The target is a DUF2442 domain-containing protein from the Terrabacteria group.

Target sequence: MIPKLFQVKPLEGYRLLLEYSNGEKRILDTSYWLEKPMYQELKNVTLFNTVKISGITVMWVNGQDIAPDDLYEYSLPVAVSVII

Starting antibody Fv, numbered sequentially along each chain: VH: EVKLHQSGAELVNPGASVKISCKAPGYIFNSYSIEWVKQRPGHGLEWIGEILPALGETNYNEKFKDKATFTADTSSNTAYMQLSSLTSDDSAVYYCAKSPLNYWGQGTTVTVSS VL: DIELTQSPSSMYASLGERVTITCKASQDIDYGINWFQQKPGKSPKTLIYHSDELQDGVPSRFSGSGSGQDYSLIISSLEFEDMGIYYCLQSYDDPKTFGGGTKLELK

Nothing here is measured in a lab: structures and binding effects alike are computational predictions.

## Round 1: Heavy 31 and light 92

The variant with heavy S31Y and light Y92H shows poorer predicted binding. In the starting design, heavy Ser31 in CDR-H1 makes a backbone-to-backbone hydrogen bond with target Lys25, while light Tyr92 in CDR-L3 just brushes target Gln7. The variant has no reliable pose, and either substitution could be responsible. The starting design remains the running best.

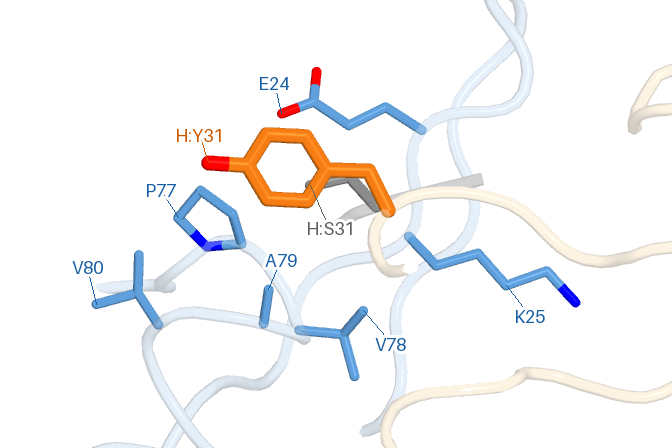
Heavy S31Y near target Lys25 and Val78, with the old side chain gray, the new one orange and target residues blue. Here and below, any dashes link polar atoms that lie close in one sampled model; the description keeps to bonds found in a majority of the models.

## Round 2: Alanine at heavy 31

On this prediction, heavy S31A would make binding about the same, so it is not kept. The model cannot place this variant with confidence. Still, Ser31 bonds to target Lys25 through its backbone, which alanine shares, so the serine hydroxyl may be dispensable.

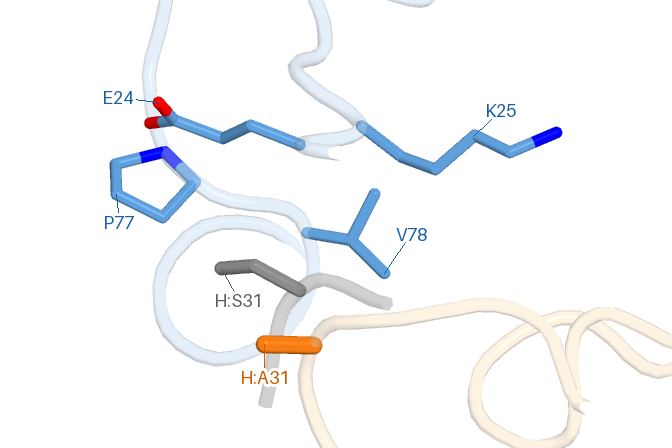
Heavy S31A beside target Glu24 and Lys25.

## Round 3: Leucine at heavy 100

The change is heavy P100L, and the binder's predicted hold on the target is looser. Pro100, in CDR-H3, rests against target Asn22 and Gly23. Leucine's position is uncertain, but removing proline's ring frees the backbone, which could unsettle this short loop. Proline stays.

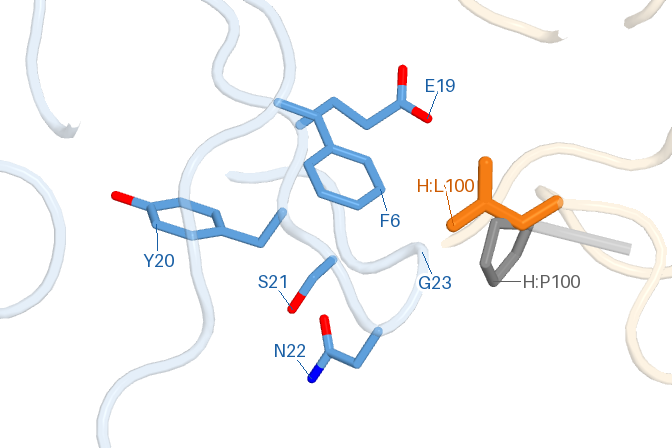
Heavy P100L near target Asn22 and Gly23.

## Round 4: Heavy 31 and 32

As a result of heavy S31W and Y32S, predicted affinity decreases, and the pair is dropped. Ser31 bonds to the backbone of target Lys25, and Tyr32 lies against target Gly23 and Glu24. No dependable pose emerges. Added bulk at 31 and a missing ring at 32 are both plausible causes.

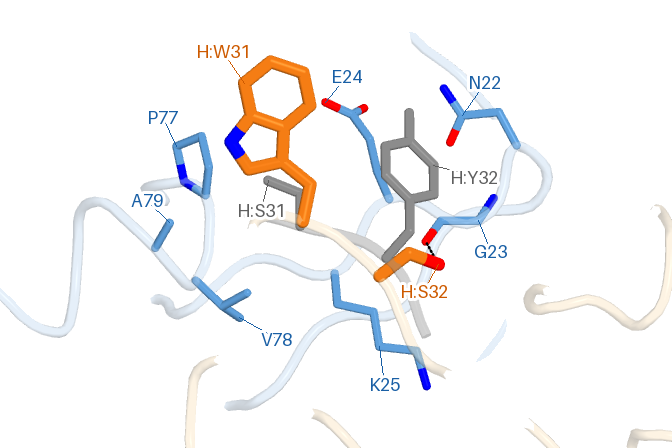
Heavy S31W and Y32S with target Gly23, Glu24 and Lys25.

## Round 5: Asparagine at heavy 31

What is modeled here is heavy S31N, and it appears to leave binding about unaffected. The backbone bond to target Lys25 gives way to glancing contacts with target Lys25, Pro77, Val78 and Ala79. Heavy Asn30 also loses its hold on target Ala79, and heavy Ala54 leaves target Val78. The contacts don't explain why these losses cost so little. Serine stays.

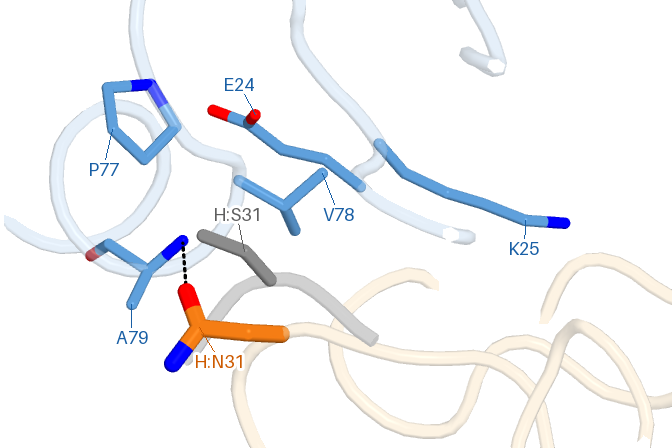
Heavy S31N with target Lys25, Pro77, Val78 and Ala79.

## Round 6: Glycine at heavy 55

The heavy L55G variant shows poorer computed binding and is set aside. Leu55, in CDR-H2, nestles against Val78 and Val82 on a target helix. The new pose is unresolved, but glycine has no side chain to cover these valines, so the likely cost is lost hydrophobic contact, perhaps along with a floppier loop.

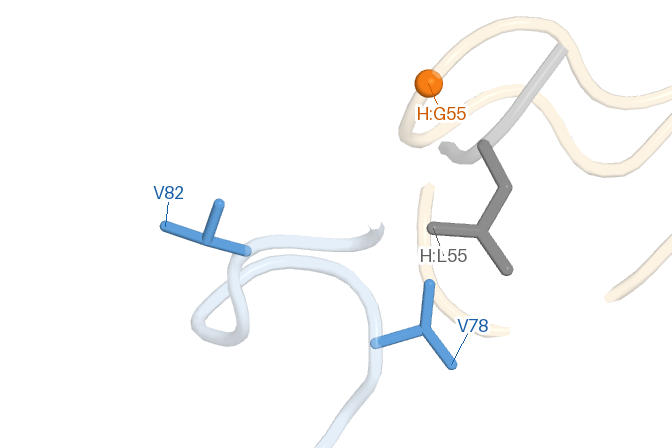
Heavy L55G opposite target Val78 and Val82.

## Round 7: Alanine at heavy 100

On this prediction, heavy P100A would make binding weaker, so proline stays. No trustworthy pose shows what replaces its contact with target Asn22 and Gly23. Since small alanine fares poorly as well as leucine, crowding alone is an unlikely explanation.

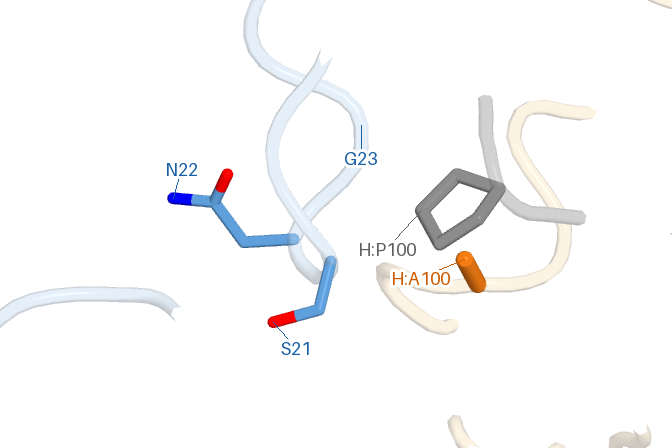
Heavy P100A, laid onto the earlier design's pose, near target Ser21, Asn22 and Gly23.

## Round 8: Phenylalanine at heavy 100

Change: heavy P100F. Predicted effect on the binder's hold: looser. Again the variant cannot be placed reliably, and it is discarded. Small, branched and aromatic replacements all fall short, which suggests that proline's rigidity and compact shape suit the turn at target Asn22 and Gly23.

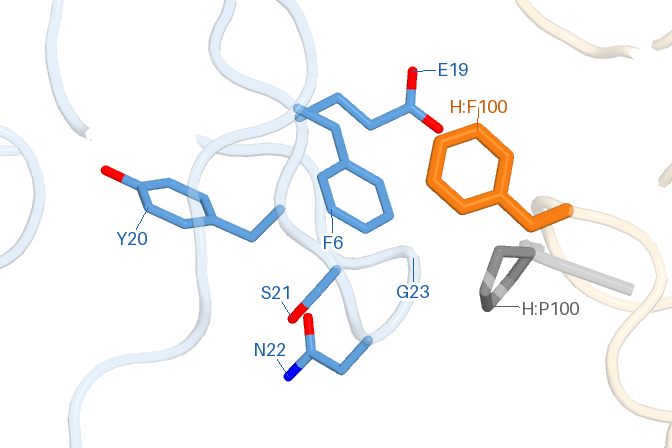
Heavy P100F with target Phe6, Asn22 and Gly23.

## Round 9: Heavy 50 and 99

As a result of heavy E50Y and S99H, computed affinity decreases. Glu50 in CDR-H2 forms a salt bridge with target Lys25, and Ser99 in CDR-H3 hydrogen-bonds to the backbone of target Gly23. Tyrosine cannot supply the negative charge, and histidine may be too large for serine's spot. With the pose in doubt and the effects inseparable, neither is kept.

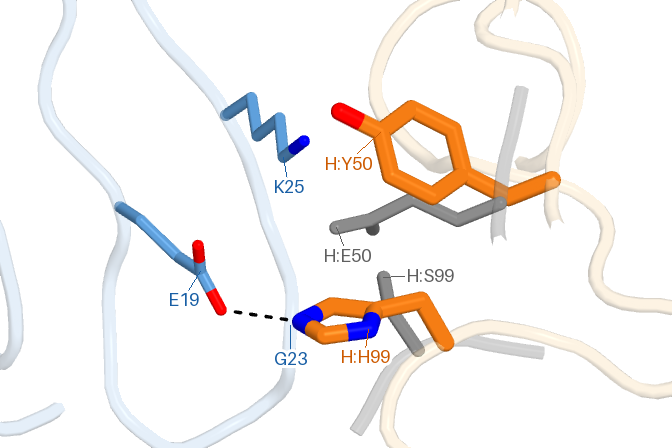
Heavy E50Y and S99H near target Glu19, Gly23 and Lys25.

## Round 10: Aspartate at light 91

Modeling light S91D appears to leave binding to the target roughly unaffected. Ser91, in CDR-L3, sits against target Phe6. Aspartate is no natural partner for an aromatic face, but without a firm pose it is unclear how the charge is accommodated. Serine is retained.

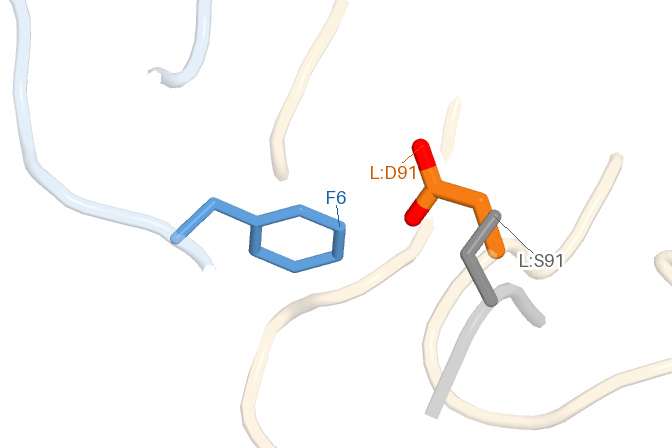
Light S91D beside target Phe6.

## Round 11: Heavy 30 and 31

The variant with heavy N30E and S31D shows essentially unchanged predicted binding. Asn30 lies against target Ala79 and shares a backbone hydrogen bond with it, whereas Glu30 only grazes it. Asp31 trades the bond to target Lys25 for hydrogen bonds to the backbone of target Val78 and Ala79.

Meanwhile, heavy Ala54 comes off target Ala79, and heavy Ser99 loses its bond to target Gly23. Gains and losses seem to cancel, leaving the starting design as the running best.

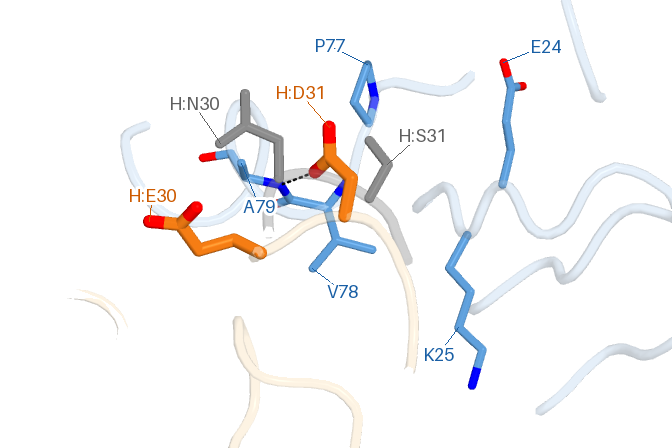
Heavy N30E and S31D with target Lys25, Val78 and Ala79.

## Round 12: Arginine at light 92

On this prediction, light Y92R would make binding much stronger. Where Tyr92 merely skims target Gln7, Arg92 lies against target Phe6, hydrogen-bonds to its backbone and uses its own backbone to bond with Gln7. Light His50 loses contact with target Lys4, apparently an affordable price.

Arginine's long, flexible side chain ends in hydrogen-bond donors, which probably lets it cover the ring and reach the strand's backbone at once. This variant becomes the running best.

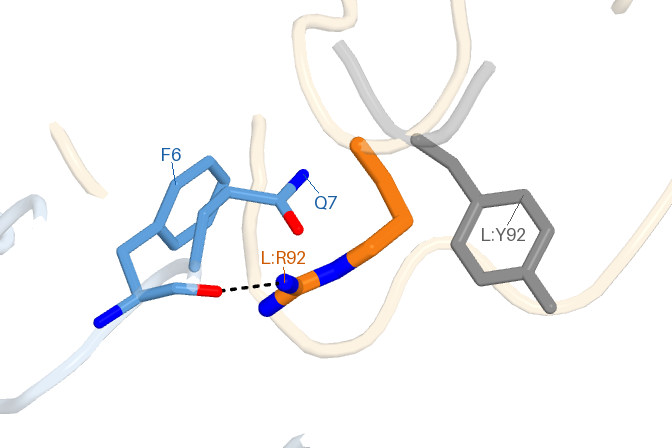
Light Y92R with target Phe6 and Gln7.

## Round 13: Heavy 33 and 99

The change is heavy S33Q with S99H, and the predicted hold on the target is far looser. Ser33 hydrogen-bonds to target Lys25, and Ser99 to the backbone of target Gly23. Larger side chains may not fit these close contacts, though the model offers no clear pose. S99H has now appeared in two unfavorable pairs, but never alone, so its share is unknown. Both serines stay.

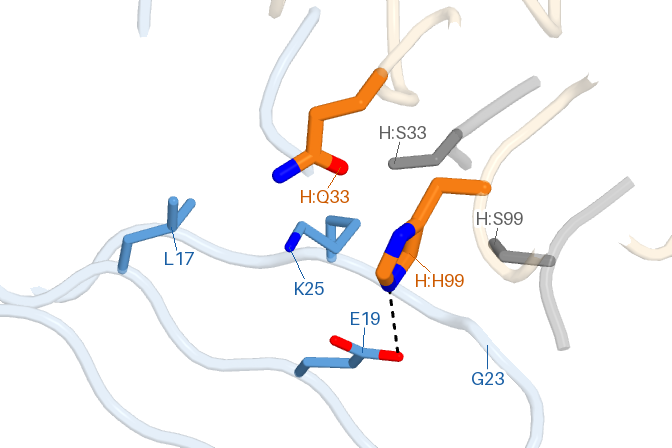
Heavy S33Q and S99H near target Gly23 and Lys25.

## Round 14: Methionine at light 32

As a result of light G32M, predicted affinity decreases sharply. Gly32, in CDR-L1, scarcely reaches target Phe6, while Met32 presses against it. However, light His50 and Arg92 both lose their packing against Phe6, and Arg92 loses its hydrogen bond to that residue's backbone. Methionine seems to displace more useful neighbors, so glycine stays.

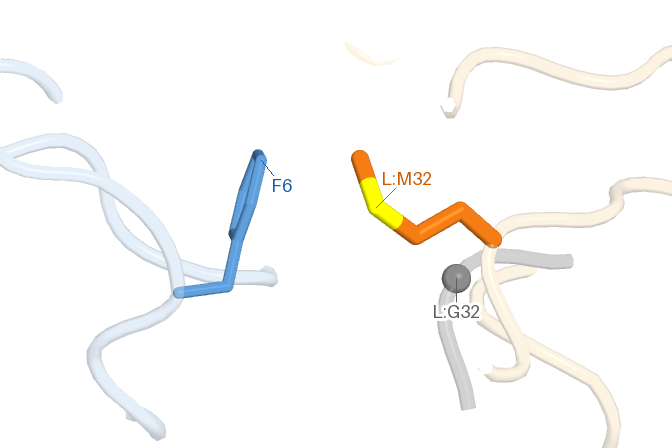
Light G32M beside target Phe6.

## Round 15: Phenylalanine at light 92

What is modeled in this case is light R92F, and it appears to impair binding severely. Arginine's packing and hydrogen bonds give way to faint contact with target Phe6 and Gln7, much as the original tyrosine only brushed Gln7. An aromatic ring apparently cannot match arginine's reach and polar tip, and Arg92 is retained.

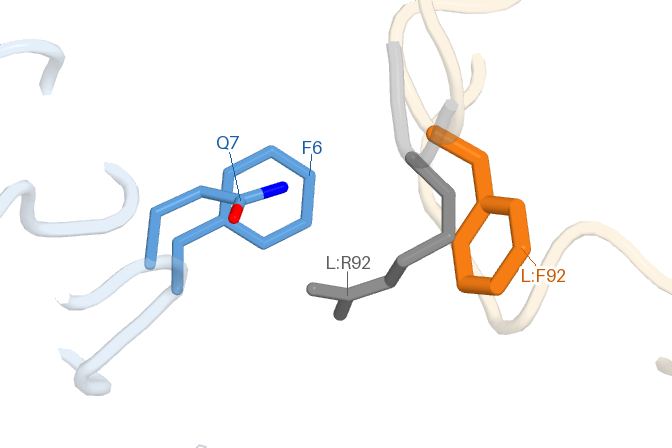
Light R92F with target Phe6 and Gln7.

## Round 16: Glycine at heavy 32

The heavy Y32G variant shows far poorer predicted binding. Tyr32 covers target Gly23 and Glu24, but glycine makes only passing contact with target Lys25 and Val78. Heavy Ser31 loses its backbone bond to target Lys25, heavy Leu52 leaves the same lysine, and heavy Ala54 leaves target Ala79.

A new backbone hydrogen bond from light Ser91 to target Gln7 does not compensate. The tyrosine probably helps seat the surrounding loops, consistent with round 4, and it stays.

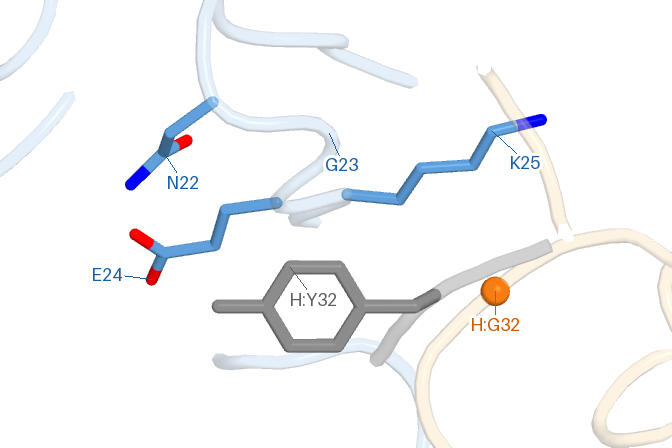
Heavy Y32G with target Gly23, Glu24 and Lys25.

## Round 17: Heavy 30 and light 91

On this prediction, heavy N30L with light S91A would make binding much weaker. Leu30 loses asparagine's packing and backbone bond with target Ala79, only skimming it and target Val78, and heavy Ala54 also slips off Ala79. Light 91 touches target Phe6 and Gln7 faintly both before and after.

The visible damage is on the heavy side, but round 5 tolerates similar losses, so the contacts don't fully explain the drop. Neither substitution is kept.

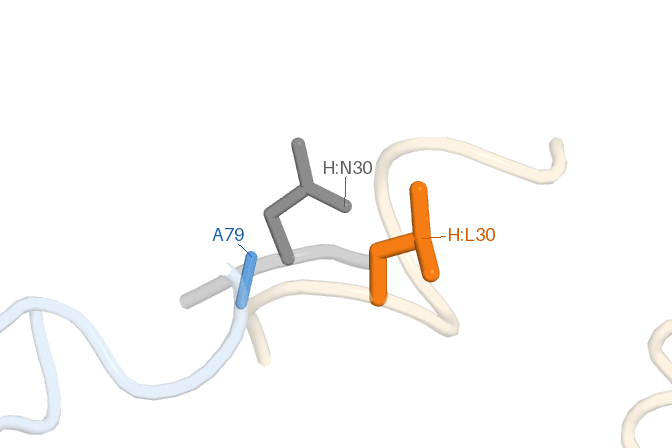
Heavy N30L beside target Ala79.

## Round 18: Heavy 101 and light 91

Change: heavy L101I with light S91L. Predicted effect on the binder's hold: tighter. Heavy 101, in CDR-H3, has no lasting target contact as either leucine or isoleucine. Light Ser91 only grazes target Phe6 and Gln7 in the running best, whereas Leu91 settles against the Phe6 ring.

That hydrophobic contact is a plausible source of the gain, although Ile101 could help indirectly by shaping its loop. Both substitutions join the running best.

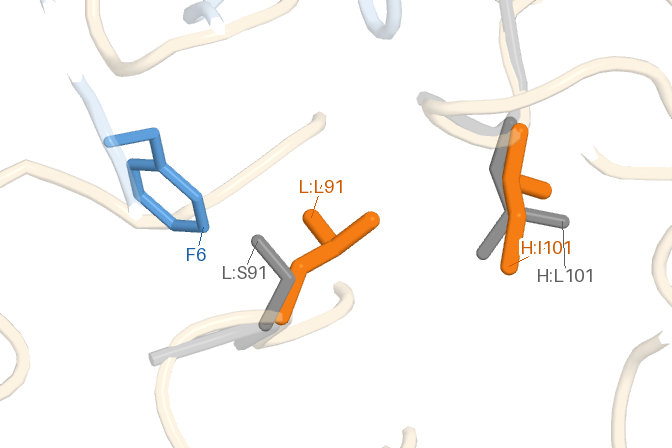
Light S91L and heavy L101I, shown with target Phe6.

## What this target wants

The best design overall carries light Y92R, light S91L and heavy L101I. It is predicted to bind far better than the start, with moderate confidence in the modeled interface.

Final sequence: VH: EVKLHQSGAELVNPGASVKISCKAPGYIFNSYSIEWVKQRPGHGLEWIGEILPALGETNYNEKFKDKATFTADTSSNTAYMQLSSLTSDDSAVYYCAKSPINYWGQGTTVTVSS VL: DIELTQSPSSMYASLGERVTITCKASQDIDYGINWFQQKPGKSPKTLIYHSDELQDGVPSRFSGSGSGQDYSLIISSLEFEDMGIYYCLQLRDDPKTFGGGTKLELK

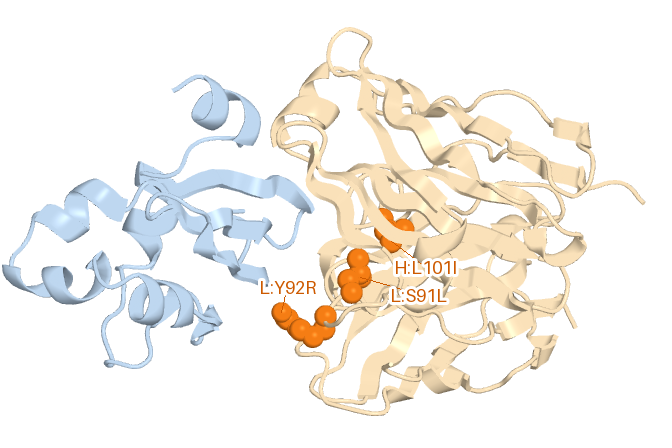
The final complex, with the target pale blue, the binder pale orange and side chains that differ from the start as orange spheres.

Around target Phe6 and Gln7, the predictions favor arginine at light 92, which combines packing with hydrogen bonds. Leucine at light 91, tested only alongside heavy Ile101, joins light His50 against the Phe6 ring. Glycine at light 32 seems to leave them room.

At target Asn22 through Lys25, they favor keeping the heavy chain's Pro100 and aromatic Tyr32. The small hydrogen-bonding Ser33 and Ser99 and the acidic Glu50 also look worth keeping, though they are changed only in pairs. Heavy 55 appears to need a hydrophobic side chain, and in the final model its leucine meets target Ile27 and Val78. Heavy Asn30 and Ala54 hold target Ala79, heavy Leu52 meets target Leu17 and Lys25, and heavy Glu57 forms a salt bridge with target Lys9.

Heavy 31 tolerates modest side chains without predicted gain, while large aromatics there appear only in unfavorable pairs. The predictions argue against replacing heavy Pro100, reducing heavy Tyr32 or Leu55 to glycine, putting an aromatic in place of light Arg92, or adding bulk at light 32 that pushes other residues off target Phe6.